The target is an aminomethyltransferase folate-binding domain-containing protein.

Target sequence: MSSTEPRRTALDALHRSLGATMTDFAGWDMPLRYGSERDEHNAVRTKAGLFDLSHMGEITVFGPAAAALLDHALVGNISGVKSGRARYTMICGEDGGILDDLIVYRLGDTEYLVVANASNAQVVLDALVERSAGFDAEVRDDRDAYALLAVQGPESAGILASLTDADVAGLKYYAGLPGTVAGVPALVARTGYTGEDGFELFVKPAHAVELWQALTEAGEAAGLVPCGLSCRDTLRLEAGMPLYGNELSPSSRPSTPVSAGW

Starting nanobody, numbered sequentially like the target: QVQLVESGGGLVQAGGSLRLSCAASGFTVSDFVTAWYRQAPGKEREWVAAISGIDGTTKYADSVKGRFTISRDNAKNTVYLQMNSLKPEDTAVYYCYVVGPIGYWGQGTQVTVSA

The predicted pose of the binder on its target:
């Protein structure tokens, strides 16, 4: 009955207090930018940026047959992903189409975190629930169970290392470890979408403001700035451009839900 | 420096065959899921097939099942699409795509199937 009001992340009040321009994206009221999109983009390329990604589609798949369910539901054998690692893949529709590009984190032998694009989160959830029939595994919508913060850019590892017991320097690309960041329990993943080194931090929503403030303070000297969805879009687009002489425009990219999803 | 370069397109009569190649550089095909998409004039780009470079698992759109085969050669860092029993409806620009946090596209190769 109340589906027309946008959802808000645990950082909503903080974004507004920072003067963010807000936008409705995928049913969420999200920071579009805090100042200049260009300055935020350039900060990520040369220093670091801090993003709220809590609008992403977090879905937990757990139980004795969680790996088997995901092998059935997704492209490739998810059961072959090593513990503490992550893999990008696709989820296909029953009609022979594609529903989303998504990442799967193997948190343990019987527990997986699926992170779908915000615009496809409900479609992916529904597909996983439907496909879970006959598997001794459960699919849980955890979009409200997580806040997700990203620290992206060449300075991101140093900023994060000052705040965490996790081995940031040793964390492989596409890996995630449980740890403590600024006293907050977190899943610390070396994943990103900017083409730069970067990390994604999954925490309980109750800790989101505390974590954001700690990262802001620790990153100040390194030039960390808050970044909105506008520069996330331009960073992702720029990183996806081919090398010299092959320029793409937004109009030449596919408009499928998978390719267009934030 | 990710690049995907498609080749092998061309003009073919209905019922004929073509083999498309997607030569990849800047990443290792064996570590990622790669897919083929196509876009017919005036239509949205649609997914055709996907392959996991890690384990060789494949998926296909219903419209091409039984006629198209996606494959890879990890040593050549290349993904293929074997297209058999081609129909005029298969006429499109075919694009190679690698799945990741930043999805990368090739430039496309034209396939034209005449009646």
């Amino acid at each position: 009955m109340s589906s027309t009001e946008p959802r808000r992340t645990a950082l909503d009040a903080l974004h507004r207090s920072l003067g963010a321009t807000m936008t409705d994206f995928a049913g969420w009221d999200m920071p579009l930018r805090y100042g200049s999109e260009r300055d935020e983009h350039n900060a990520v390329r040369t220093k670091a940026g801090l993003f709220d990604l809590s609008h992403m589609g977090e879905i937990t798949v757990f139980g004795p047959a969680a790996a088997a369910l995901l092998d059935h539901a997704l492209v490739g054998n998810i059961s072959g992903v090593k513990s503490g690692r992550a893999r990008y893949t696709m989820i296909c529709g029953e009609d022979g189409g594609i529903l989303d590009d998504l990442i799967v984190y193997r948190l343990g032998d019987t527990e997986y975190l699926v992170v779908a694009n915000a615009s496809n989160a409900q479609v992916v959830l529904d597909a996983l629930v439907e496909r879970s029939a006959g598997f001794d595994a459960e699919v849980r919508d955890d979009r409200d169970a997580y806040a997700l913060l990203a620290v992206q850019g060449p300075e991101s590892a140093g900023i994060l290392a000052s705040l965490t017991d996790a081995d940031v320097a040793g964390l492989k690309y596409y890996a995630g470890l449980p740890g403590t960041v600024a006293g907050v329990p977190a899943l610390v993943a070396r994943t990103g979408y900017t083409g730069e080194d970067g990390f994604e931090l999954f925490v309980k929503p109750a800790h989101a403001v505390e974590l954001w403030q700690a990262l802001t303070e620790a990153g100040e000297a390194a030039g960390l700035v808050p970044c909105g969805l506008s520069c996330r879009d331009t960073l992702r687009l720029e990183a996806g451009m081919p090398l010299y002489g092959n320029e793409l425009s937004p109009s030449s990219r596919p408009s499928t839900p998978v390719s267009a999803g934030w | 420096q990710v690049q995907l370069v498609e080749s092998g397109g061309g003009l073919v009569q209905a019922g004929g065959s073509l083999r498309l190649s997607c030569a990849a550089s800047g990443f290792t095909v064996s570590d990622f899921v790669t897919a083929w998409y196509r876009q017919a004039p005036g239509k949205e780009r649609e997914w055709v097939a996907a392959i996991s470079g890690i384990d060789g698992t494949t998926k296909y759109a219903d419209s091409v099942k039984g006629r198209f085969t996606i494959s890879r050669d990890n040593a050549k860092n290349t993904v293929y699409l074997q297209m058999n029993s081609l129909k005029p409806e298969d006429t499109a620009v075919y694009y190679c795509y690698v799945v990741g946090p930043i999805g990368y596209w090739g430039q496309g190769t034209q396939v034209t199937v005449s009646a």

All structures and binding effects here are computed rather than measured, and may be mistaken.

What happens with p.Ala50Pro in the binder's CDR2? Predicted binding is much weaker, and the starting design remains the running best. Ala50 only grazes target Val75 and Met90, and the mutant cannot be placed reliably on the target. Proline restricts the backbone, but such light contacts do not explain the loss.

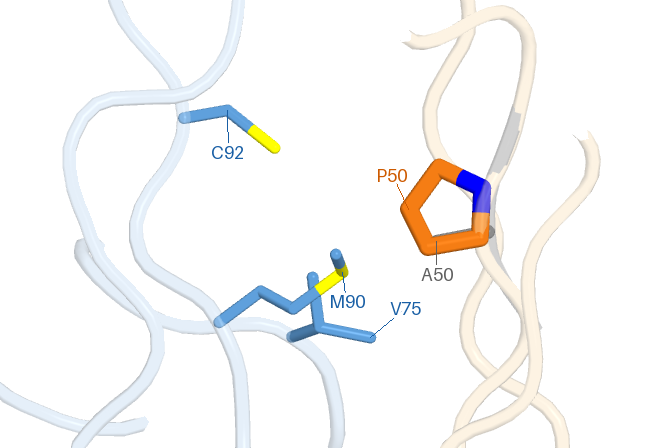
Close-up of p.Ala50Pro, overlaid on the earlier pose near target Val75, Met90 and Cys92, with the old side chain gray, the new one orange and target residues blue. These views use one predicted model apiece and draw its polar contacts as dashes; some don't hold up in repeat predictions, and the text doesn't count them.

How does p.Tyr97His, in CDR3, fare? It is predicted to diminish binding sharply and is dropped. Binder Tyr97 rests against target Met90 and Asp101 and hydrogen-bonds to the latter. The mutant has no dependable pose, perhaps because the shorter histidine cannot reach the aspartate while covering the methionine.

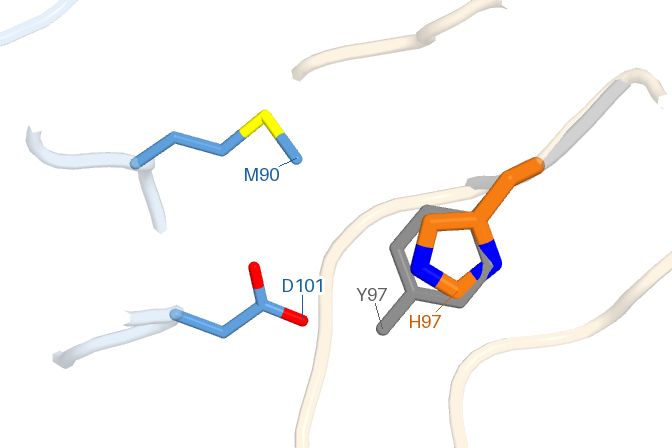
p.Tyr97His on the earlier pose, with target Met90 and Asp101.

What does p.Ala35Arg do in CDR1? Predicted binding becomes far weaker, so alanine stays. Binder Ala35 sits against Met90 on a target strand, whereas the mutant's position is uncertain. A long, charged side chain probably fits poorly in this small nonpolar contact.

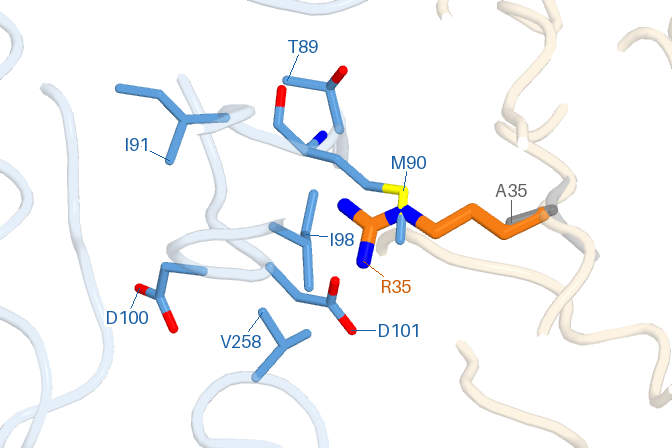
p.Ala35Arg on the earlier pose, near target Thr89, Met90, Ile98 and Asp101.

What comes of p.Phe32Tyr + p.Pro101Val, in CDR1 and CDR3? The pair is predicted to diminish binding greatly and is discarded. Binder Phe32 touches target Tyr174, while Pro101 nestles among target Tyr88, Tyr174, Gly192 and Tyr193. No reliable complex emerges. Either the added hydroxyl or the lost proline ring could disturb this aromatic patch.

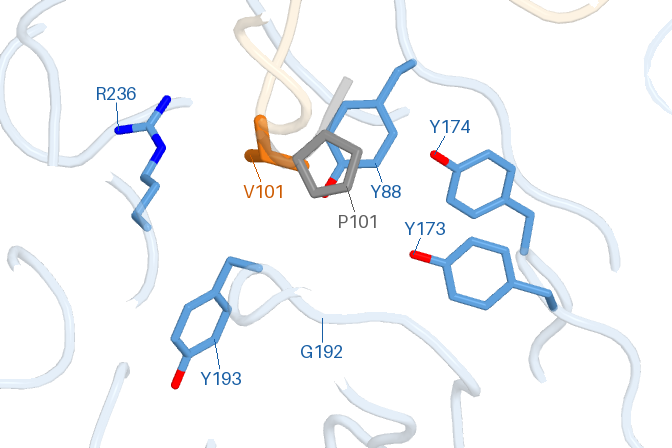
p.Pro101Val on the earlier pose, among target Tyr88, Tyr174, Gly192 and Tyr193.

And p.Pro101Lys on its own? Predicted binding is far weaker, leaving the running best unchanged. Binder Pro101 offers a compact ring to three target tyrosines, and with flexible, charged lysine the pose becomes uncertain. Proline may both fit that surface and hold CDR3 in shape.

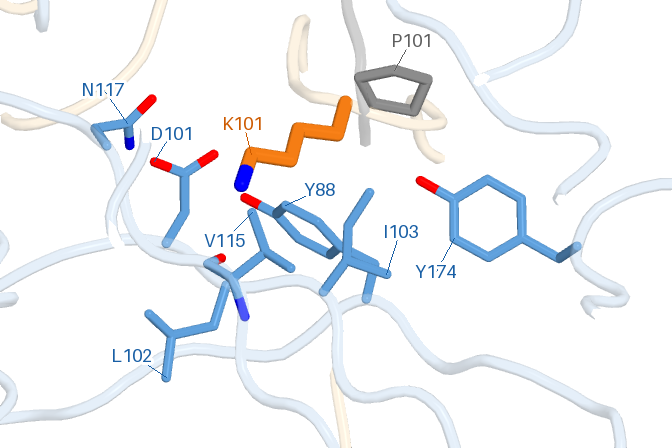
p.Pro101Lys with target Tyr88, Asp101 and Tyr174.

What is the effect of p.Gly100Trp in CDR3? It is predicted to diminish binding severely and is set aside. Binder Gly100 just brushes target Tyr88, and the mutant finds no convincing placement. There may be no room for an indole, or the loop may need glycine's backbone freedom.

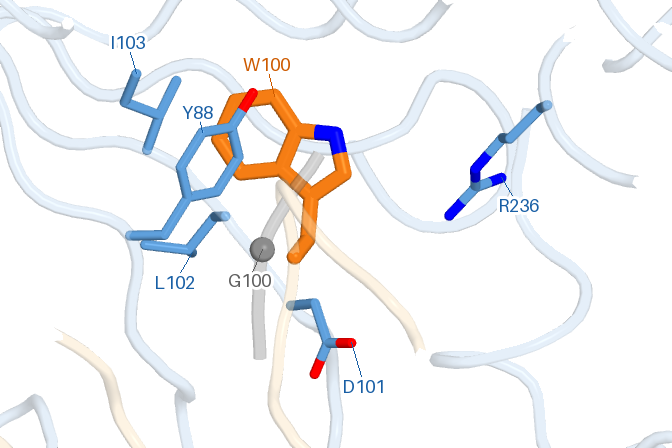
p.Gly100Trp on the earlier pose, near target Tyr88, Asp101 and Arg236.

How about p.Ile54Leu in CDR2? Predicted binding is weaker, so isoleucine is retained. Binder Ile54 lies against target Arg87, while the leucine mutant lacks a trustworthy pose. The two side chains differ only in branching, and this single contact does not explain the difference.

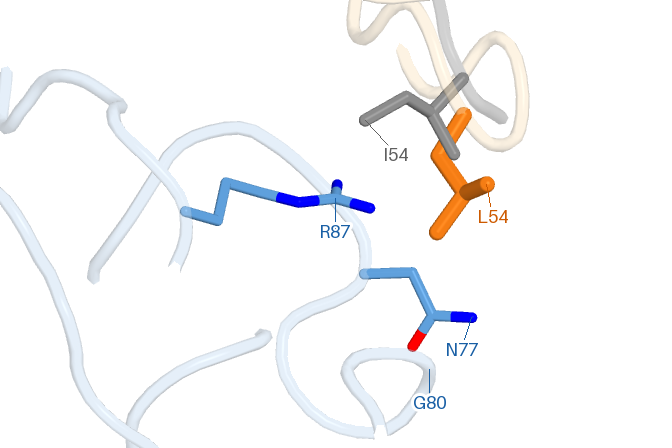
p.Ile54Leu beside target Asn77, Gly80 and Arg87.

Where does p.Val33Ile + p.Tyr104Trp, in CDR1 and CDR3, lead? To much weaker predicted binding, and neither substitution is kept. Binder Val33 fits against target Val75, Thr89 and Met90. Binder Tyr104 covers target Ala239 and Gly240, hydrogen-bonding to the Ala239 backbone. The mutant's placement is unreliable. Both replacements add bulk, so crowding at either site is plausible.

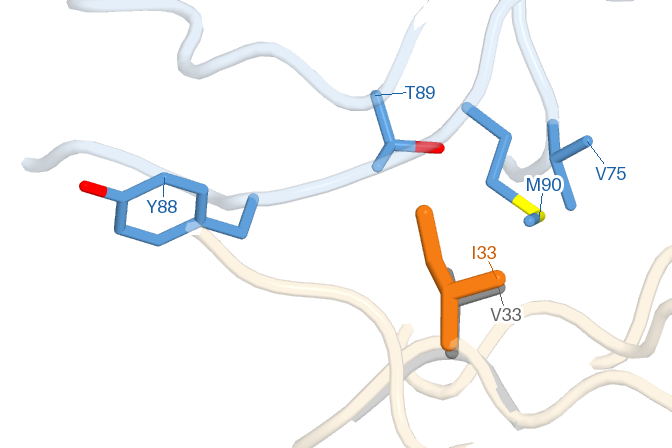
p.Val33Ile on the earlier pose, with target Val75, Tyr88, Thr89 and Met90.

What about p.Ile54Tyr + p.Tyr104Phe, in CDR2 and CDR3? This pair is predicted to boost binding and becomes the running best. Binder Tyr54 keeps the contact with target Arg87, where an aromatic face may suit the flat, charged guanidinium group. Nearby, binder Asp55 gains a hydrogen bond to target Asn77 and loses touch with Gly76. Binder Phe104 still covers target Ala239 and Gly240 but gives up the hydrogen bond, which thus appears dispensable. Neither substitution can be credited alone.

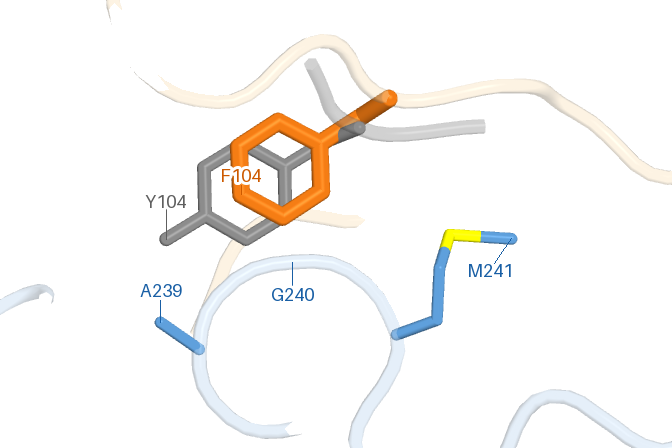
p.Tyr104Phe with target Ala239, Gly240 and Met241.

How does the binder respond to p.Thr34Leu + p.Tyr54Ile, in CDR1 and CDR2? Predicted binding is far weaker, so the running best keeps Thr34 and Tyr54. Thr34 has no steady contact with the target, whereas Tyr54 leans on target Arg87. The mutant has no reliable pose. Losing the ring may hurt, but isoleucine is accommodated in the starting design, so Leu34 might also be disturbing the nanobody's own packing.

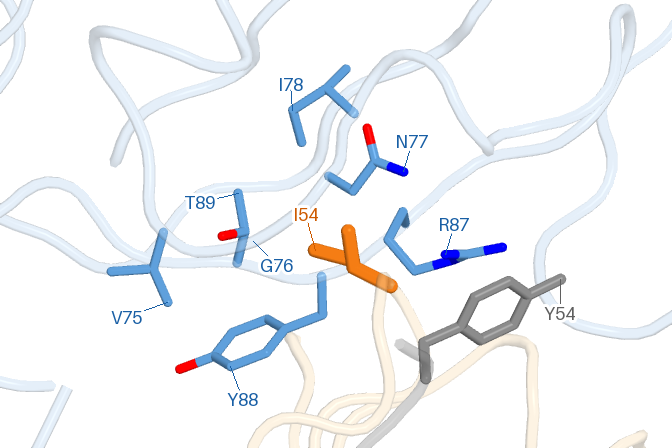
p.Tyr54Ile near target Gly76, Asn77 and Arg87.

What follows from p.Gly103Gln in CDR3? A large drop in predicted binding, and glycine stays. Binder Gly103 makes no lasting contact with the target, yet the mutant cannot be positioned with confidence. Contacts do not account for this, though the loop may need a conformation that glycine adopts more easily.

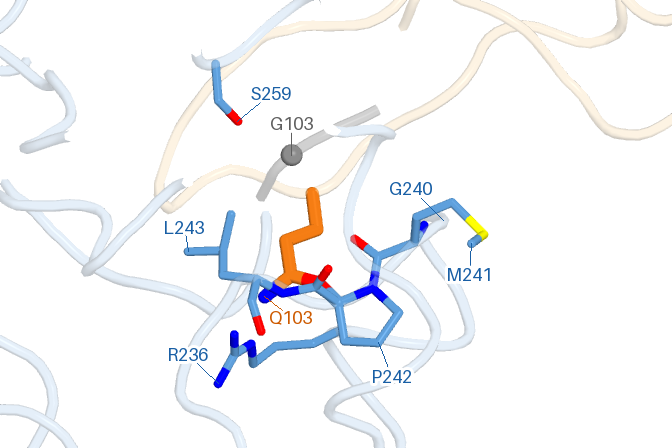
p.Gly103Gln near target Arg236, Gly240, Met241 and Leu243.

What does p.Tyr54Trp do in CDR2? Predicted binding is essentially unchanged, and the running best keeps tyrosine. Binder Trp54 preserves the contact with target Arg87, adds one with Gly76 and hydrogen-bonds to the Asn77 backbone as the pose shifts. Either ring seems to serve here, and the extra contacts bring no clear net benefit.

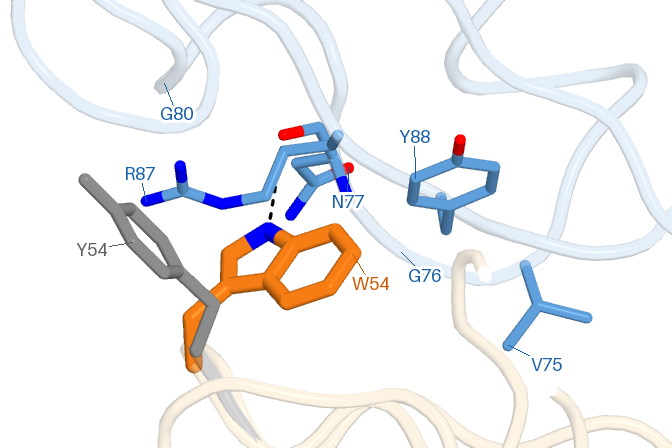
p.Tyr54Trp with target Gly76, Asn77 and Arg87.

How does p.Ile102Asn, in CDR3, turn out? It is predicted to boost binding and joins the running best. Binder Ile102 lies against target Tyr193 and Ala239. Asn102 instead hydrogen-bonds to the Tyr193 backbone and touches Arg236 on a target helix, suggesting that a small amide suits these partly polar surroundings. The pose also shifts: binder Val2 and Val98 reach target Met241, binder Trp47 meets target Gly93, and binder Phe104 leaves target Ala239. These changes may share in the gain.

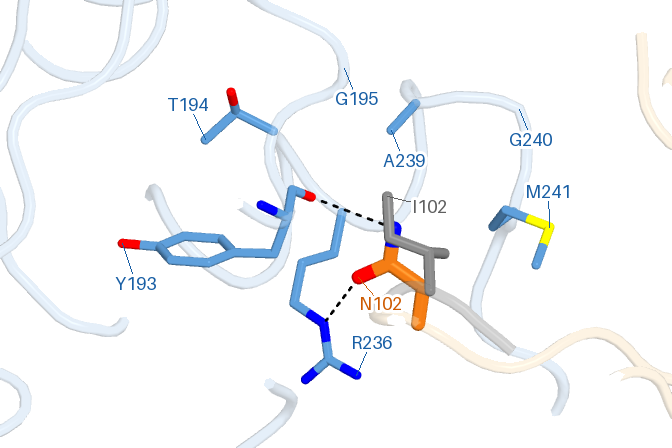
p.Ile102Asn with target Tyr193, Arg236 and Ala239.

What happens with p.Pro101Met in CDR3? Predicted binding is much weaker, so proline remains. Binder Pro101 now sits against target Tyr88 and Tyr193, and the mutant has no dependable pose. Methionine is nonpolar yet fares poorly, as lysine does, which points to proline's shape or rigidity as the useful feature.

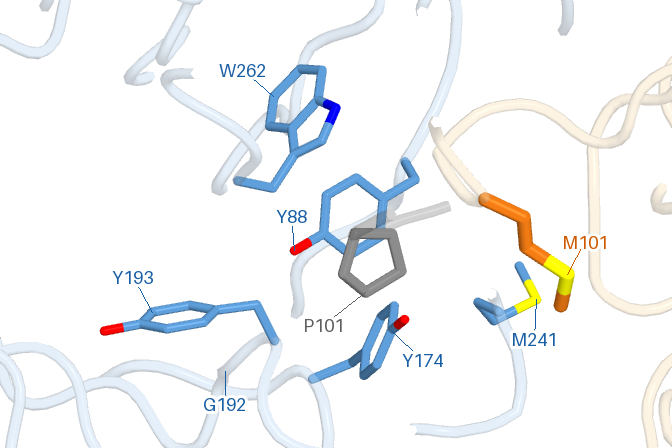
p.Pro101Met on the earlier pose, among target Tyr88, Tyr174, Gly192 and Tyr193.

What does p.Ala50Pro do in CDR2 of the present running best? Here it is predicted to boost binding, and it is kept. Binder Ala50 contacts target Val75, while Pro50 reaches both Val75 and Met90, plausibly filling this nonpolar patch better. The gain comes even though binder Ala35 loses target Met90, binder Lys59 loses its packing against target Leu74 and Val75, and binder Asp62 approaches the like-charged target Asp95. The same substitution is strongly unfavorable in the starting design, so the intervening substitutions and shifted pose may be what let the ring fit.

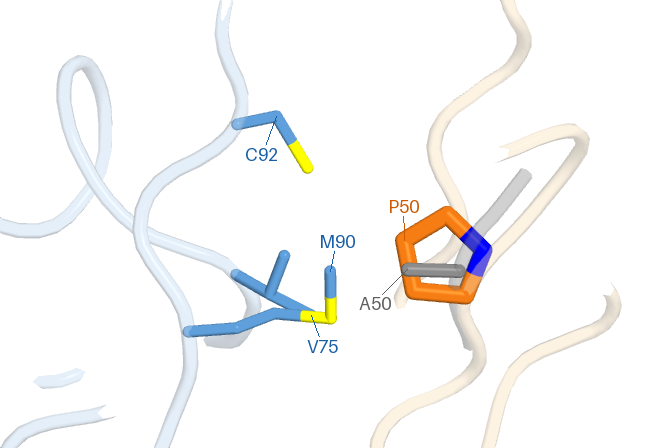
p.Ala50Pro with target Val75, Met90 and Cys92.

The best design overall carries p.Ala50Pro + p.Ile54Tyr + p.Ile102Asn + p.Tyr104Phe. Its interface is modelled with confidence, and its predicted binding is far stronger than the starting design's.

Its sequence is: QVQLVESGGGLVQAGGSLRLSCAASGFTVSDFVTAWYRQAPGKEREWVAPISGYDGTTKYADSVKGRFTISRDNAKNTVYLQMNSLKPEDTAVYYCYVVGPNGFWGQGTQVTVSA

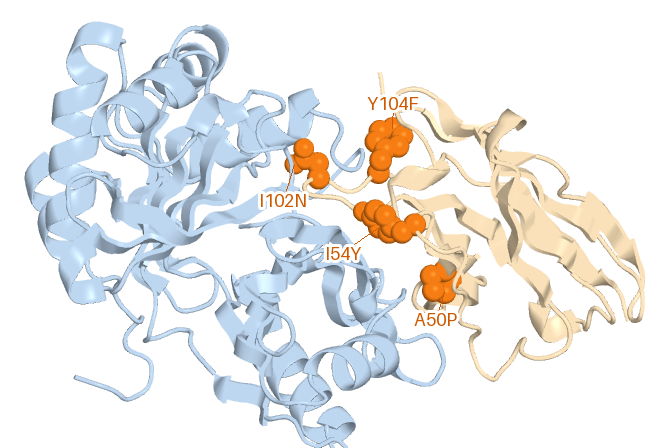
The whole final complex, with the target pale blue, the binder pale orange and side chains that differ from the start as orange spheres.

What does this target want from a binder? The predictions favor compact nonpolar side chains over target Val75 and the Tyr88 to Met90 strand, supplied by binder Val33, Val99 and, in the later background, Pro50. They favor tyrosine at binder position 97 to hydrogen-bond with target Asp101, proline at 101 against target Tyr88 and Tyr193, and asparagine at 102 for the target Tyr193 backbone. Tyrosine or tryptophan at binder position 54 suits target Arg87, and phenylalanine at 104 suffices over target Gly240.

Several unchanged residues complete the modelled interface, though no mutant tests them. Binder Trp47 lies along target Cys92, Gly93, Gly96 and Gly97, with hydrogen bonds to that backbone. Binder Asp55 and Lys59 hydrogen-bond to the backbones of target Asn77 and His72, respectively, and binder Glu44 forms a salt bridge with target Arg253.

The predictions argue against arginine at binder position 35, leucine at 54, histidine at 97, replacing Pro101, and putting large side chains in place of Gly100 or Gly103. They favor preserving the shape of CDR3 and judging each substitution in the design that will carry it.